Researcher: An isoleucine on a loop sits at the heart of this site on calmodulin from Perkinsus, and the binder is a nanobody.

The target sequence is: MSAEPAEGDYQLTANQLAAFKEAFEIFDKQKLGVINYSQLCALLRSVGQNPTEAEIESIVEEWDPDGIQHFDLDTFLRICESDHFKDPMKEEVLMEAFRAFDPDGRGLIRVEELRRVLQVLGEKMEGEAADVFIDFAVSKCDPGKTGEINYEVLTQELLERDPKVAYA

The starting nanobody, numbered sequentially along its chain, is: QVQLVESGGGLVQPRGSLRLSCAASGFTFSSYAMSWYRQAPGKEREMVSTISKDGSATNYSDSVKGRFTISRDNAKNTVYLHMNSLKPEDTAVYYCNALGMKGAPWGQGTQVTVSS

Here is the predicted structure of the unmutated complex.
């Protein structure tokens, strides 16, 4: 049983709830309280998931059968606890993808190269969706805006936020 | 049961104005962001404007920005769309709906016709 408010009966820990709310708020730049389903893939990747196009279509069919086009925080949290996400990204997969762009083993990746890593980790993200994800990564992993990200730190942030991944 | 009843449409001259209303019942209206949509004959339904649950934030499609104003009155369970500077391309059936509600039904809509 999660420790969330009585109006939300989620199977998520208090730390997961806080992290998922933070991610939702970052994507909800206009403060409407809702996000368009076109951003769902990027939002799920920001919390450590790597959904396929078919999985996104399945989620949209289940949660938006009437074509409303937007979801709120409650819906996002319900999606995160659902059975749609069965194979979370492993630490090894994330680190291998980052290392492909760090041949000298510095442990760092430049922010402008992060877009290229997104193509290796799953289906290609472009345009506004990719921009929002990169802003999230910078906000958590390069707050001083040095232009470089410690990708071990980013990997842990992504894995810690994944509702289906256990941490030691 | 959830009901959404749109009203206020009609025939109007170009550059005219109309105010649409959407009366909501069967759910806690103040807990949901609301949107107006429109559907012209032979076209898909498109989102026109969105308002947050407390009314503090709004968004508009590029085609109506600067001409339409969305508002809500949570005490009356009603969302409004004030349409100014109407054009023939605004001719459509207008619908409202709640965002984030699974299985939210569509109402009958209200017809807006802008004569040429």
């Amino acid at each position: 049983m999660s420790a969330e408010p009585a109006e939300g009966d989620y199977q998520l820990t208090a730390n997961q709830l806080a992290a998922f709310k933070e991610a939702f708020e970052i994507f909800d730049k206009q403060k409407l309280g809702v996000i368009n389903y076109s951003q769902l893939c990027a939002l799920l990747r920001s919390v450590g998931q790597n959904p396929t196009e078919a999985e996104i279509e399945s989620i949209v069919e289940e949660w938006d059968p009437d074509g409303i086009q937007h979801f709120d925080l409650d819906t996002f949290l319900r999606i995160c606890e659902s059975d749609h996400f069965k194979d979370p990204m492993k630490e090894e997969v994330l680190m291998e993808a980052f290392r492909a762009f760090d041949p000298d083993g510095r442990g760092l990746i430049r922010v402008e190269e992060l877009r290229r890593v997104l193509q290796v980790l799953g289906e290609k993200m472009e345009g506004e969706a990719a921009d929002v994800f990169i802003d999230f990564a910078v906000s958590k992993c390069d707050p001083g805006k040095t232009g470089e990200i410690n990708y071990e730190v980013l990997t842990q942030e992504l894995l810690e936020r994944d509702p289906k991944v256990a941490y030691a | 049961q959830v009901q959404l009843v749109e009203s206020g449409g009609g025939l109007v001259q170009p550059r005219g104005s109309l105010r649409l209303s959407c009366a909501a019942s069967g759910f806690t209206f103040s807990s949901y962001a609301m949107s107006w949509y429109r559907q012209a004959p032979g076209k898909e339904r498109e989102m026109v404007s969105t308002i947050s649950k407390d009314g503090s934030a709004t968004n508009y499609s590029d085609s109506v920005k600067g001409r339409f104003t969305i508002s809500r009155d949570n005490a009356k369970n009603t969302v409004y769309l004030h349409m100014n500077s109407l054009k023939p391309e605004d001719t459509a059936v207008y619908y409202c709906n709640a965002l984030g509600m699974k299985g939210a039904p569509w109402g009958q809509g209200t017809q807006v016709t802008v004569s040429s």

How do they meet?

Modeller: Every structure and outcome here is computed, and none is measured. That isoleucine, target Ile68, lies against the binder's framework Tyr37 and Trp106 and CDR3 Asn97 and Leu99. CDR2 gathers around target Leu32.

Researcher: Take the binder's lysine 53 to tyrosine, alanine 57 to arginine and alanine 104 to serine: gain, loss, or wash?

Modeller: A large predicted loss. In CDR2, Lys53 has no lasting contact and Ala57 rests on target Leu32, while CDR3 Ala104 hydrogen-bonds through its backbone to target Asp66. The variant cannot be placed reliably, so its contacts offer no explanation.

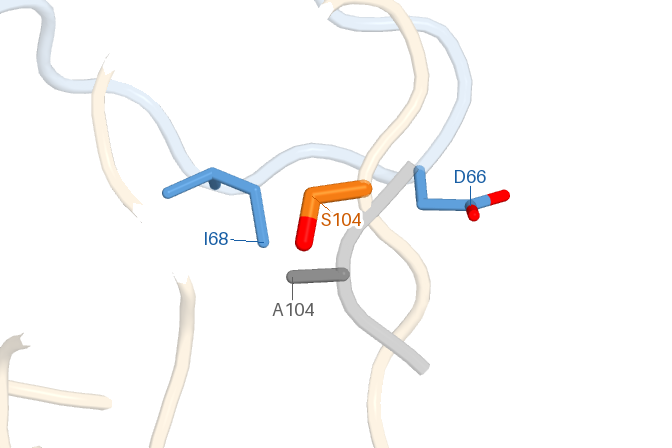
Alanine 104 to serine beside target Asp66 and Ile68, with the old side chain gray, the new orange and target residues blue. Each close-up shows one of several predicted models, with close polar atoms joined by dashes; the text follows the consensus of the predictions, so the two can differ.

Researcher: Before I order threonine 50 to alanine, alanine 98 to serine and glycine 100 to isoleucine, does that hurt binding?

Modeller: Yes, predicted binding suffers badly, and no dependable complex emerges. Shortening CDR2 Thr50 may cost packing on target Leu32. In CDR3, Ala98 grazes target Ile68 and Gly100 skims target His70, Asp72 and Thr75, where larger residues may not fit.

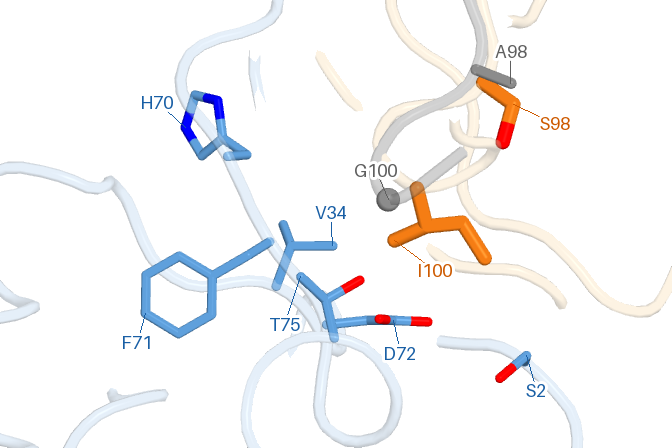
Glycine 100 to isoleucine and alanine 98 to serine, with target His70, Asp72 and Thr75.

Researcher: True or false: alanine 33 to phenylalanine, threonine 58 to leucine and alanine 98 to lysine would beat the best design so far.

Modeller: False, the variant is predicted to fall far short. CDR1 Ala33 brushes target Leu32 and Val34, CDR2 Thr58 brushes that same leucine, and Ala98 lies by target Ile68. All three grow, so crowding is plausible, but the new arrangement is uncertain.

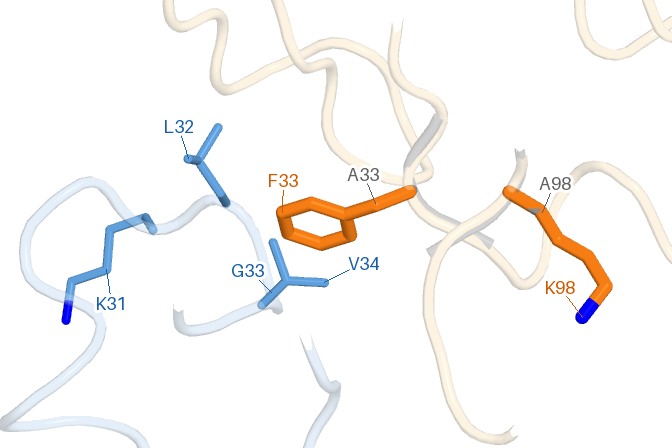
Alanine 33 to phenylalanine and alanine 98 to lysine, overlaid on the earlier pose with target Leu32 and Val34.

Researcher: Summarise the effect of serine 52 to methionine with glycine 100 to lysine.

Modeller: Sharply reduced predicted binding, with no trustworthy pose. CDR2 Ser52 already sits against target Leu32, and a long methionine there, or lysine replacing the tiny glycine, could push the surfaces apart.

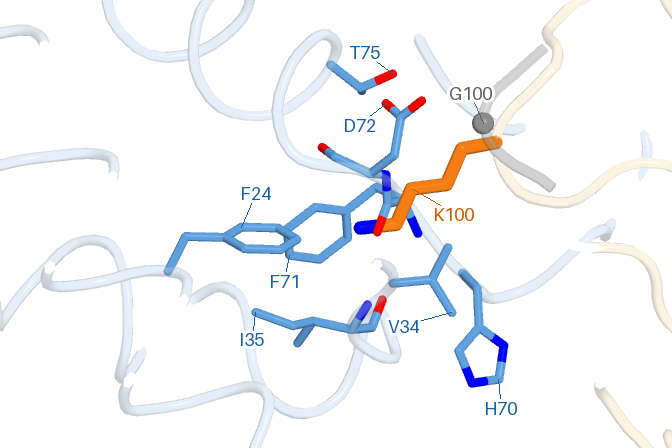
Glycine 100 to lysine, overlaid on the earlier pose with target Val34, His70 and Asp72.

Researcher: Would asparagine 59 to glycine with glycine 100 to lysine bind better or worse?

Modeller: Far worse in the prediction, with its placement unresolved. Glycine removes the CDR2 amide that hydrogen-bonds to target Gln30. Lysine might seem suited to nearby target Asp72, but opposite charges help only if the side chain fits.

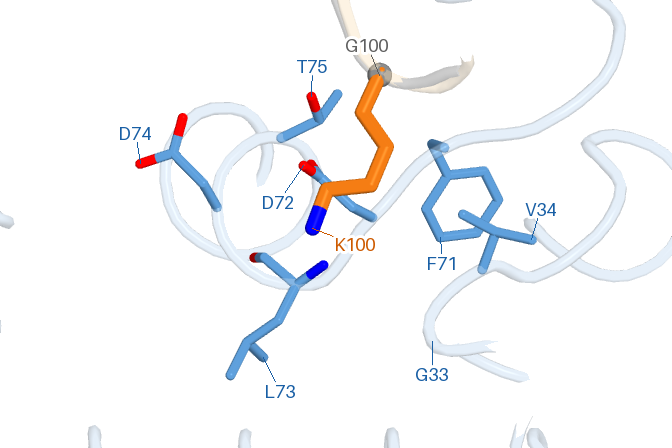
Glycine 100 to lysine, overlaid on the earlier pose with target Asp72, Asp74 and Thr75.

Researcher: Threonine 58 to isoleucine, glycine 100 to arginine and glycine 103 to serine: gain, loss, or wash?

Modeller: A heavy computed loss. Binder Thr58 and Gly103 only skim target Leu32 and Asp66, respectively. Replacing two glycines may restrict how CDR3 bends, though without a credible pose that is conjecture.

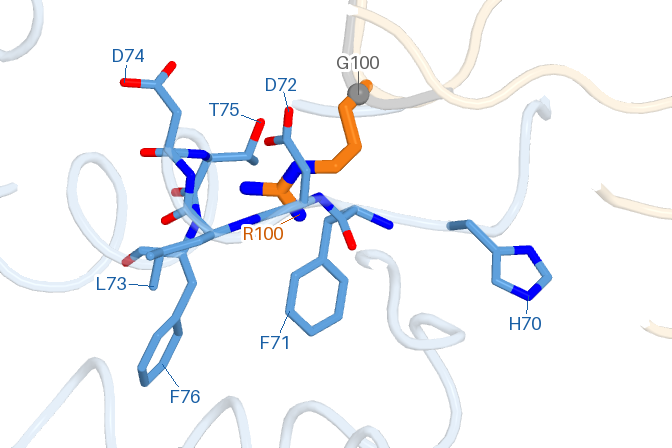
Glycine 100 to arginine, overlaid on the earlier pose with target His70, Asp72 and Thr75.

Researcher: Does alanine 57 to serine with asparagine 59 to tyrosine hurt binding?

Modeller: Yes, predicted binding suffers. Binder Ser57 adds hydrogen bonds to the backbone of target Gln30 and Lys31, and both new residues still meet target Leu32. However, binder Tyr59 loses the asparagine's hydrogen bond and packing with Gln30, which may outweigh that addition. The start remains the best design so far.

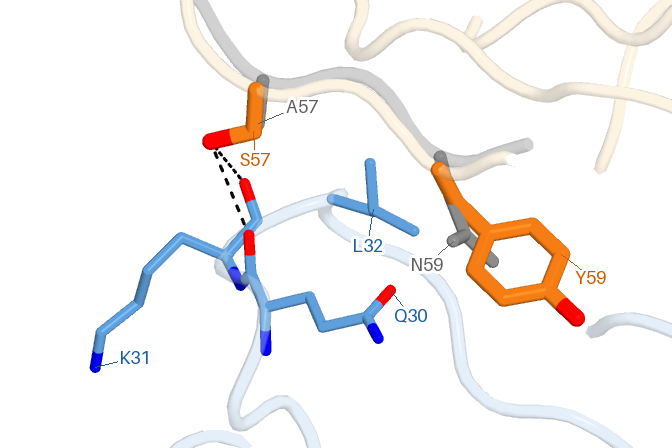
Alanine 57 to serine and asparagine 59 to tyrosine, with target Gln30, Lys31 and Leu32.

Researcher: True or false: methionine 101 to lysine with alanine 104 to arginine would outperform it.

Modeller: True, as predicted, and both mutations carry forward. In CDR3, Met101 has no stable partner, whereas Lys101 forms a salt bridge with target Asp74. Binder Arg104 keeps the backbone bond to target Asp66 and lays its long side chain against target Ile68. Either could supply the gain.

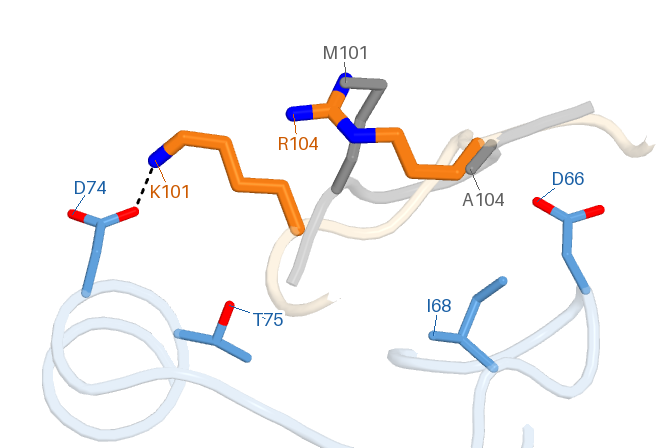
Alanine 104 to arginine and methionine 101 to lysine, with target Asp66, Ile68 and Asp74.

Researcher: Summarise a step combining threonine 50 to isoleucine, serine 56 to glutamate and alanine 57 to arginine.

Modeller: Enhanced predicted binding, so these CDR2 mutations are kept. Binder Ile50 reaches target His70 as well as Leu32, plausibly burying more nonpolar surface. Binder position 57 trades Leu32 for packing on target Lys31, while position 56 has no persistent contact either way. The same arginine appears in the first step, so it is tolerated in at least some settings.

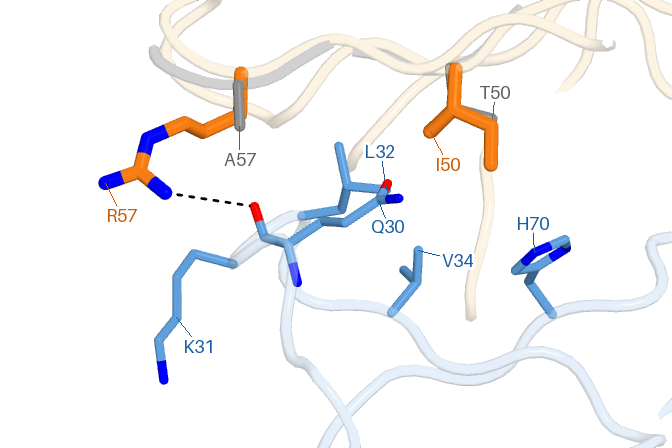
Alanine 57 to arginine and threonine 50 to isoleucine, with target Lys31, Leu32 and His70.

Researcher: Would arginine 57 to leucine with glycine 103 to leucine bind better or worse than that design?

Modeller: Much worse, as modelled, with no clear docking position. In the best design so far, Arg57 leans on target Lys31 and the Gly103 backbone bonds to target Asp66. A branched, greasy side chain may suit either polar spot poorly.

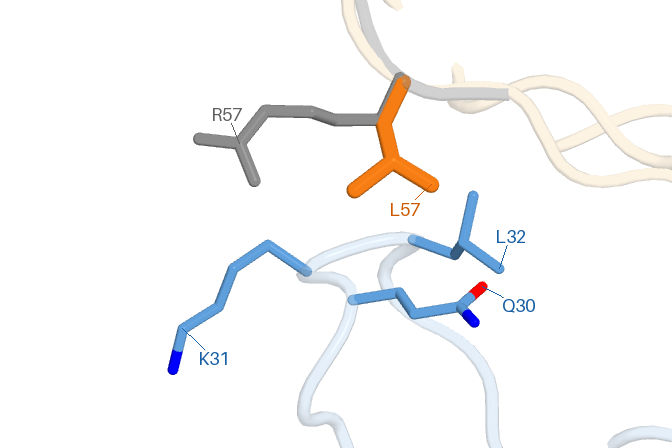
Arginine 57 to leucine, overlaid on the earlier pose with target Gln30, Lys31 and Leu32.

Researcher: Tyrosine 32 to histidine, alanine 33 to leucine and glycine 100 to arginine: gain, loss, or wash?

Modeller: A large predicted loss. In CDR1, Leu33 packs against target Leu32 and Val34, but His32 drops a faint contact with target Asp72. Binder Arg100 loses glycine's backbone bond to target Thr75. Binder Ser52, Asn59 and Lys102 also lose contacts with target Leu32, Gln30 and Trp63, respectively, suggesting that added bulk shifts the interface.

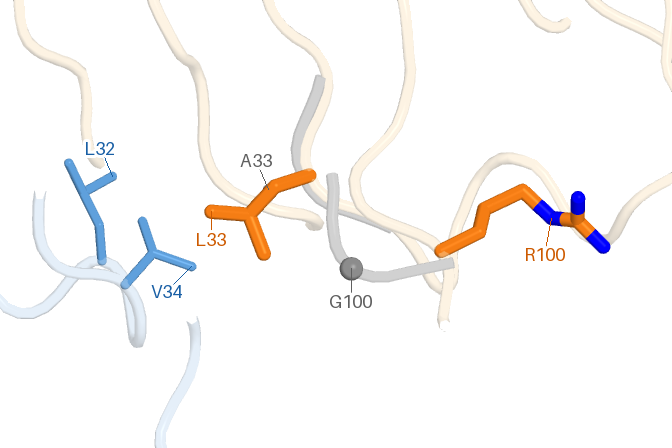
Glycine 100 to arginine and alanine 33 to leucine with target Leu32 and Val34, the old binder overlaid on the new pose.

Researcher: Before I order glycine 103 to serine with arginine 104 to serine, does it hurt?

Modeller: No, it is predicted to be essentially neutral, and it is not kept. Binder Ser103 loses the backbone bond to target Asp66, and binder Tyr37 stops packing on target Ile68. Binder Ser104 retains its own backbone bond to Asp66, but the contacts don't fully explain the tie.

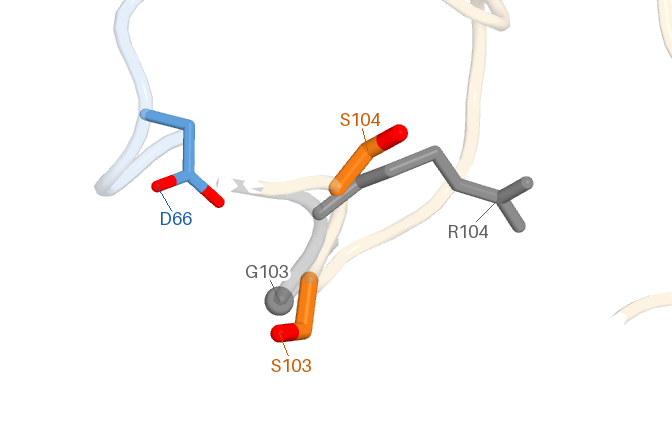
Arginine 104 to serine and glycine 103 to serine, with target Asp66.

Researcher: True or false: alanine 98 to glycine with glycine 103 to asparagine would beat the best design so far.

Modeller: True, it is expected to bind better, and both mutations stay. Their own contacts are unchanged: Gly98 grazes target Ile68, and the Asn103 backbone bonds to target Asp66. Between them, binder Gly100 gains a backbone-to-backbone bond with target Asp72, and Lys101 adds a salt bridge to that aspartate and packing on target Asp74. CDR3 may be settling closer.

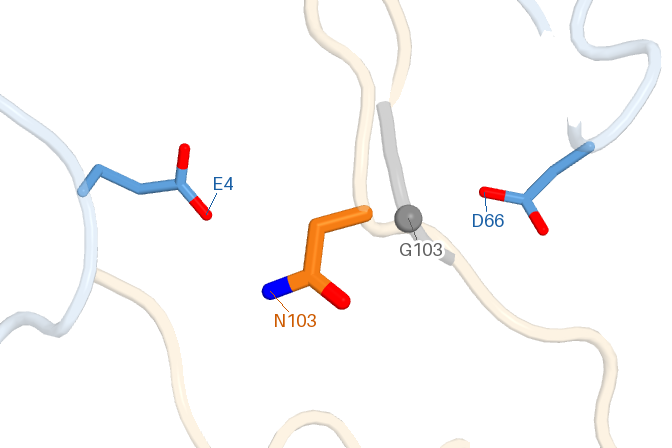
Glycine 103 to asparagine, with target Glu4 and Asp66.

Researcher: Summarise glycine 26 to tyrosine with glycine 100 to serine.

Modeller: Greatly reduced predicted binding. CDR1 position 26 has no regular contact before or after. Binder Ser100 touches target Ile68 but forfeits the backbone bonds to target His70, Asp72 and Thr75. Binder Leu99 and Arg104 lose their packing on Ile68, although Ala33 gains some on target Val34. Even a small side chain at 100 may distort the loop.

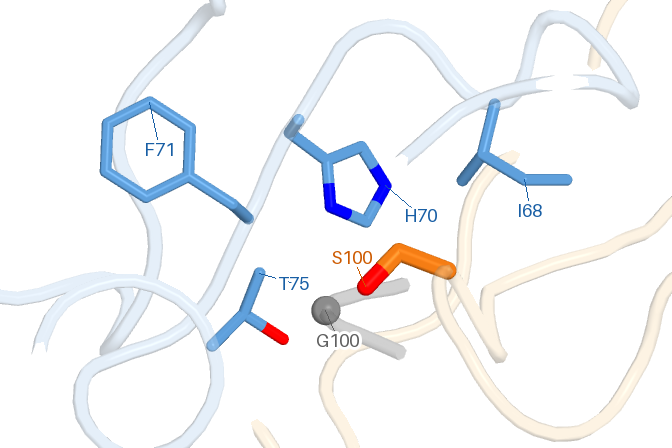
Glycine 100 to serine with target Ile68, His70 and Thr75, the old binder overlaid on the new pose.

Researcher: Would asparagine 97 to glutamine with arginine 104 to glutamine bind better or worse?

Modeller: Far worse by prediction, with no convincing complex. Both original residues press against target Ile68. Since serine at 104 is tolerated in one earlier step, lengthening residue 97 is a reasonable suspect, though neither mutation is tested alone.

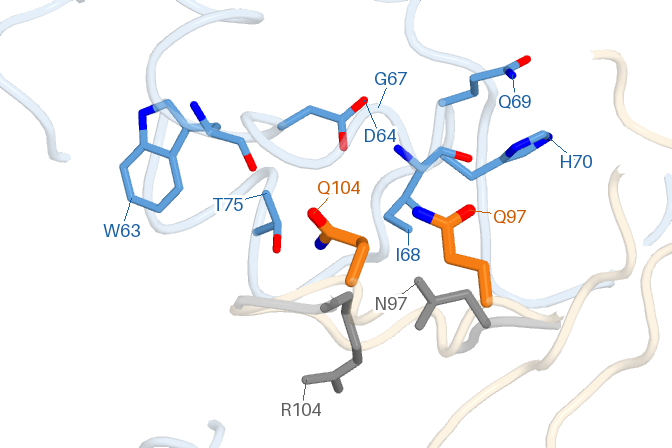
Arginine 104 to glutamine and asparagine 97 to glutamine, overlaid on the earlier pose with target Trp63, Ile68 and His70.

Researcher: Which design is best overall?

Modeller: The one carrying Ile50, Glu56, Arg57, Gly98, Lys101, Asn103 and Arg104. It is predicted to bind far better than the start, with a confidently modelled interface.

Its sequence is: QVQLVESGGGLVQPRGSLRLSCAASGFTFSSYAMSWYRQAPGKEREMVSIISKDGERTNYSDSVKGRFTISRDNAKNTVYLHMNSLKPEDTAVYYCNGLGKKNRPWGQGTQVTVSS

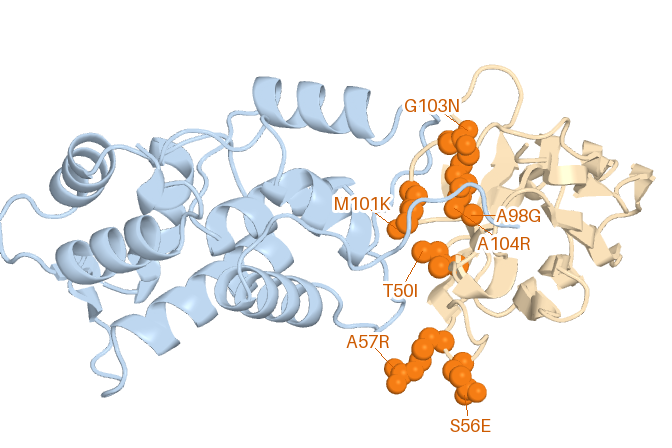
The final complex, with the target pale blue, the binder pale orange and side chains that differ from the start as orange spheres.

Researcher: What does this target want from a binder?

Modeller: The predictions favor enclosing target Ile68 with the binder's aromatic Tyr37 and Trp106, compact Asn97 and nonpolar Leu99. In CDR2, they favor hydrophobic Ile50 against target Leu32 and His70, small Ser52, long Arg57 along target Lys31, and the Asn59 amide for target Gln30. In CDR3, they favor Gly100 for close backbone bonding, positive Lys101 for target Asp72 and Asp74, and backbone bonds from positions 103 and 104 to target Asp66.

Because the mutations come in groups, individual preferences are inferences. Still, the predictions argue against enlarging binder positions 33 and 98, giving up Asn59 and, most consistently, putting any side chain on Gly100.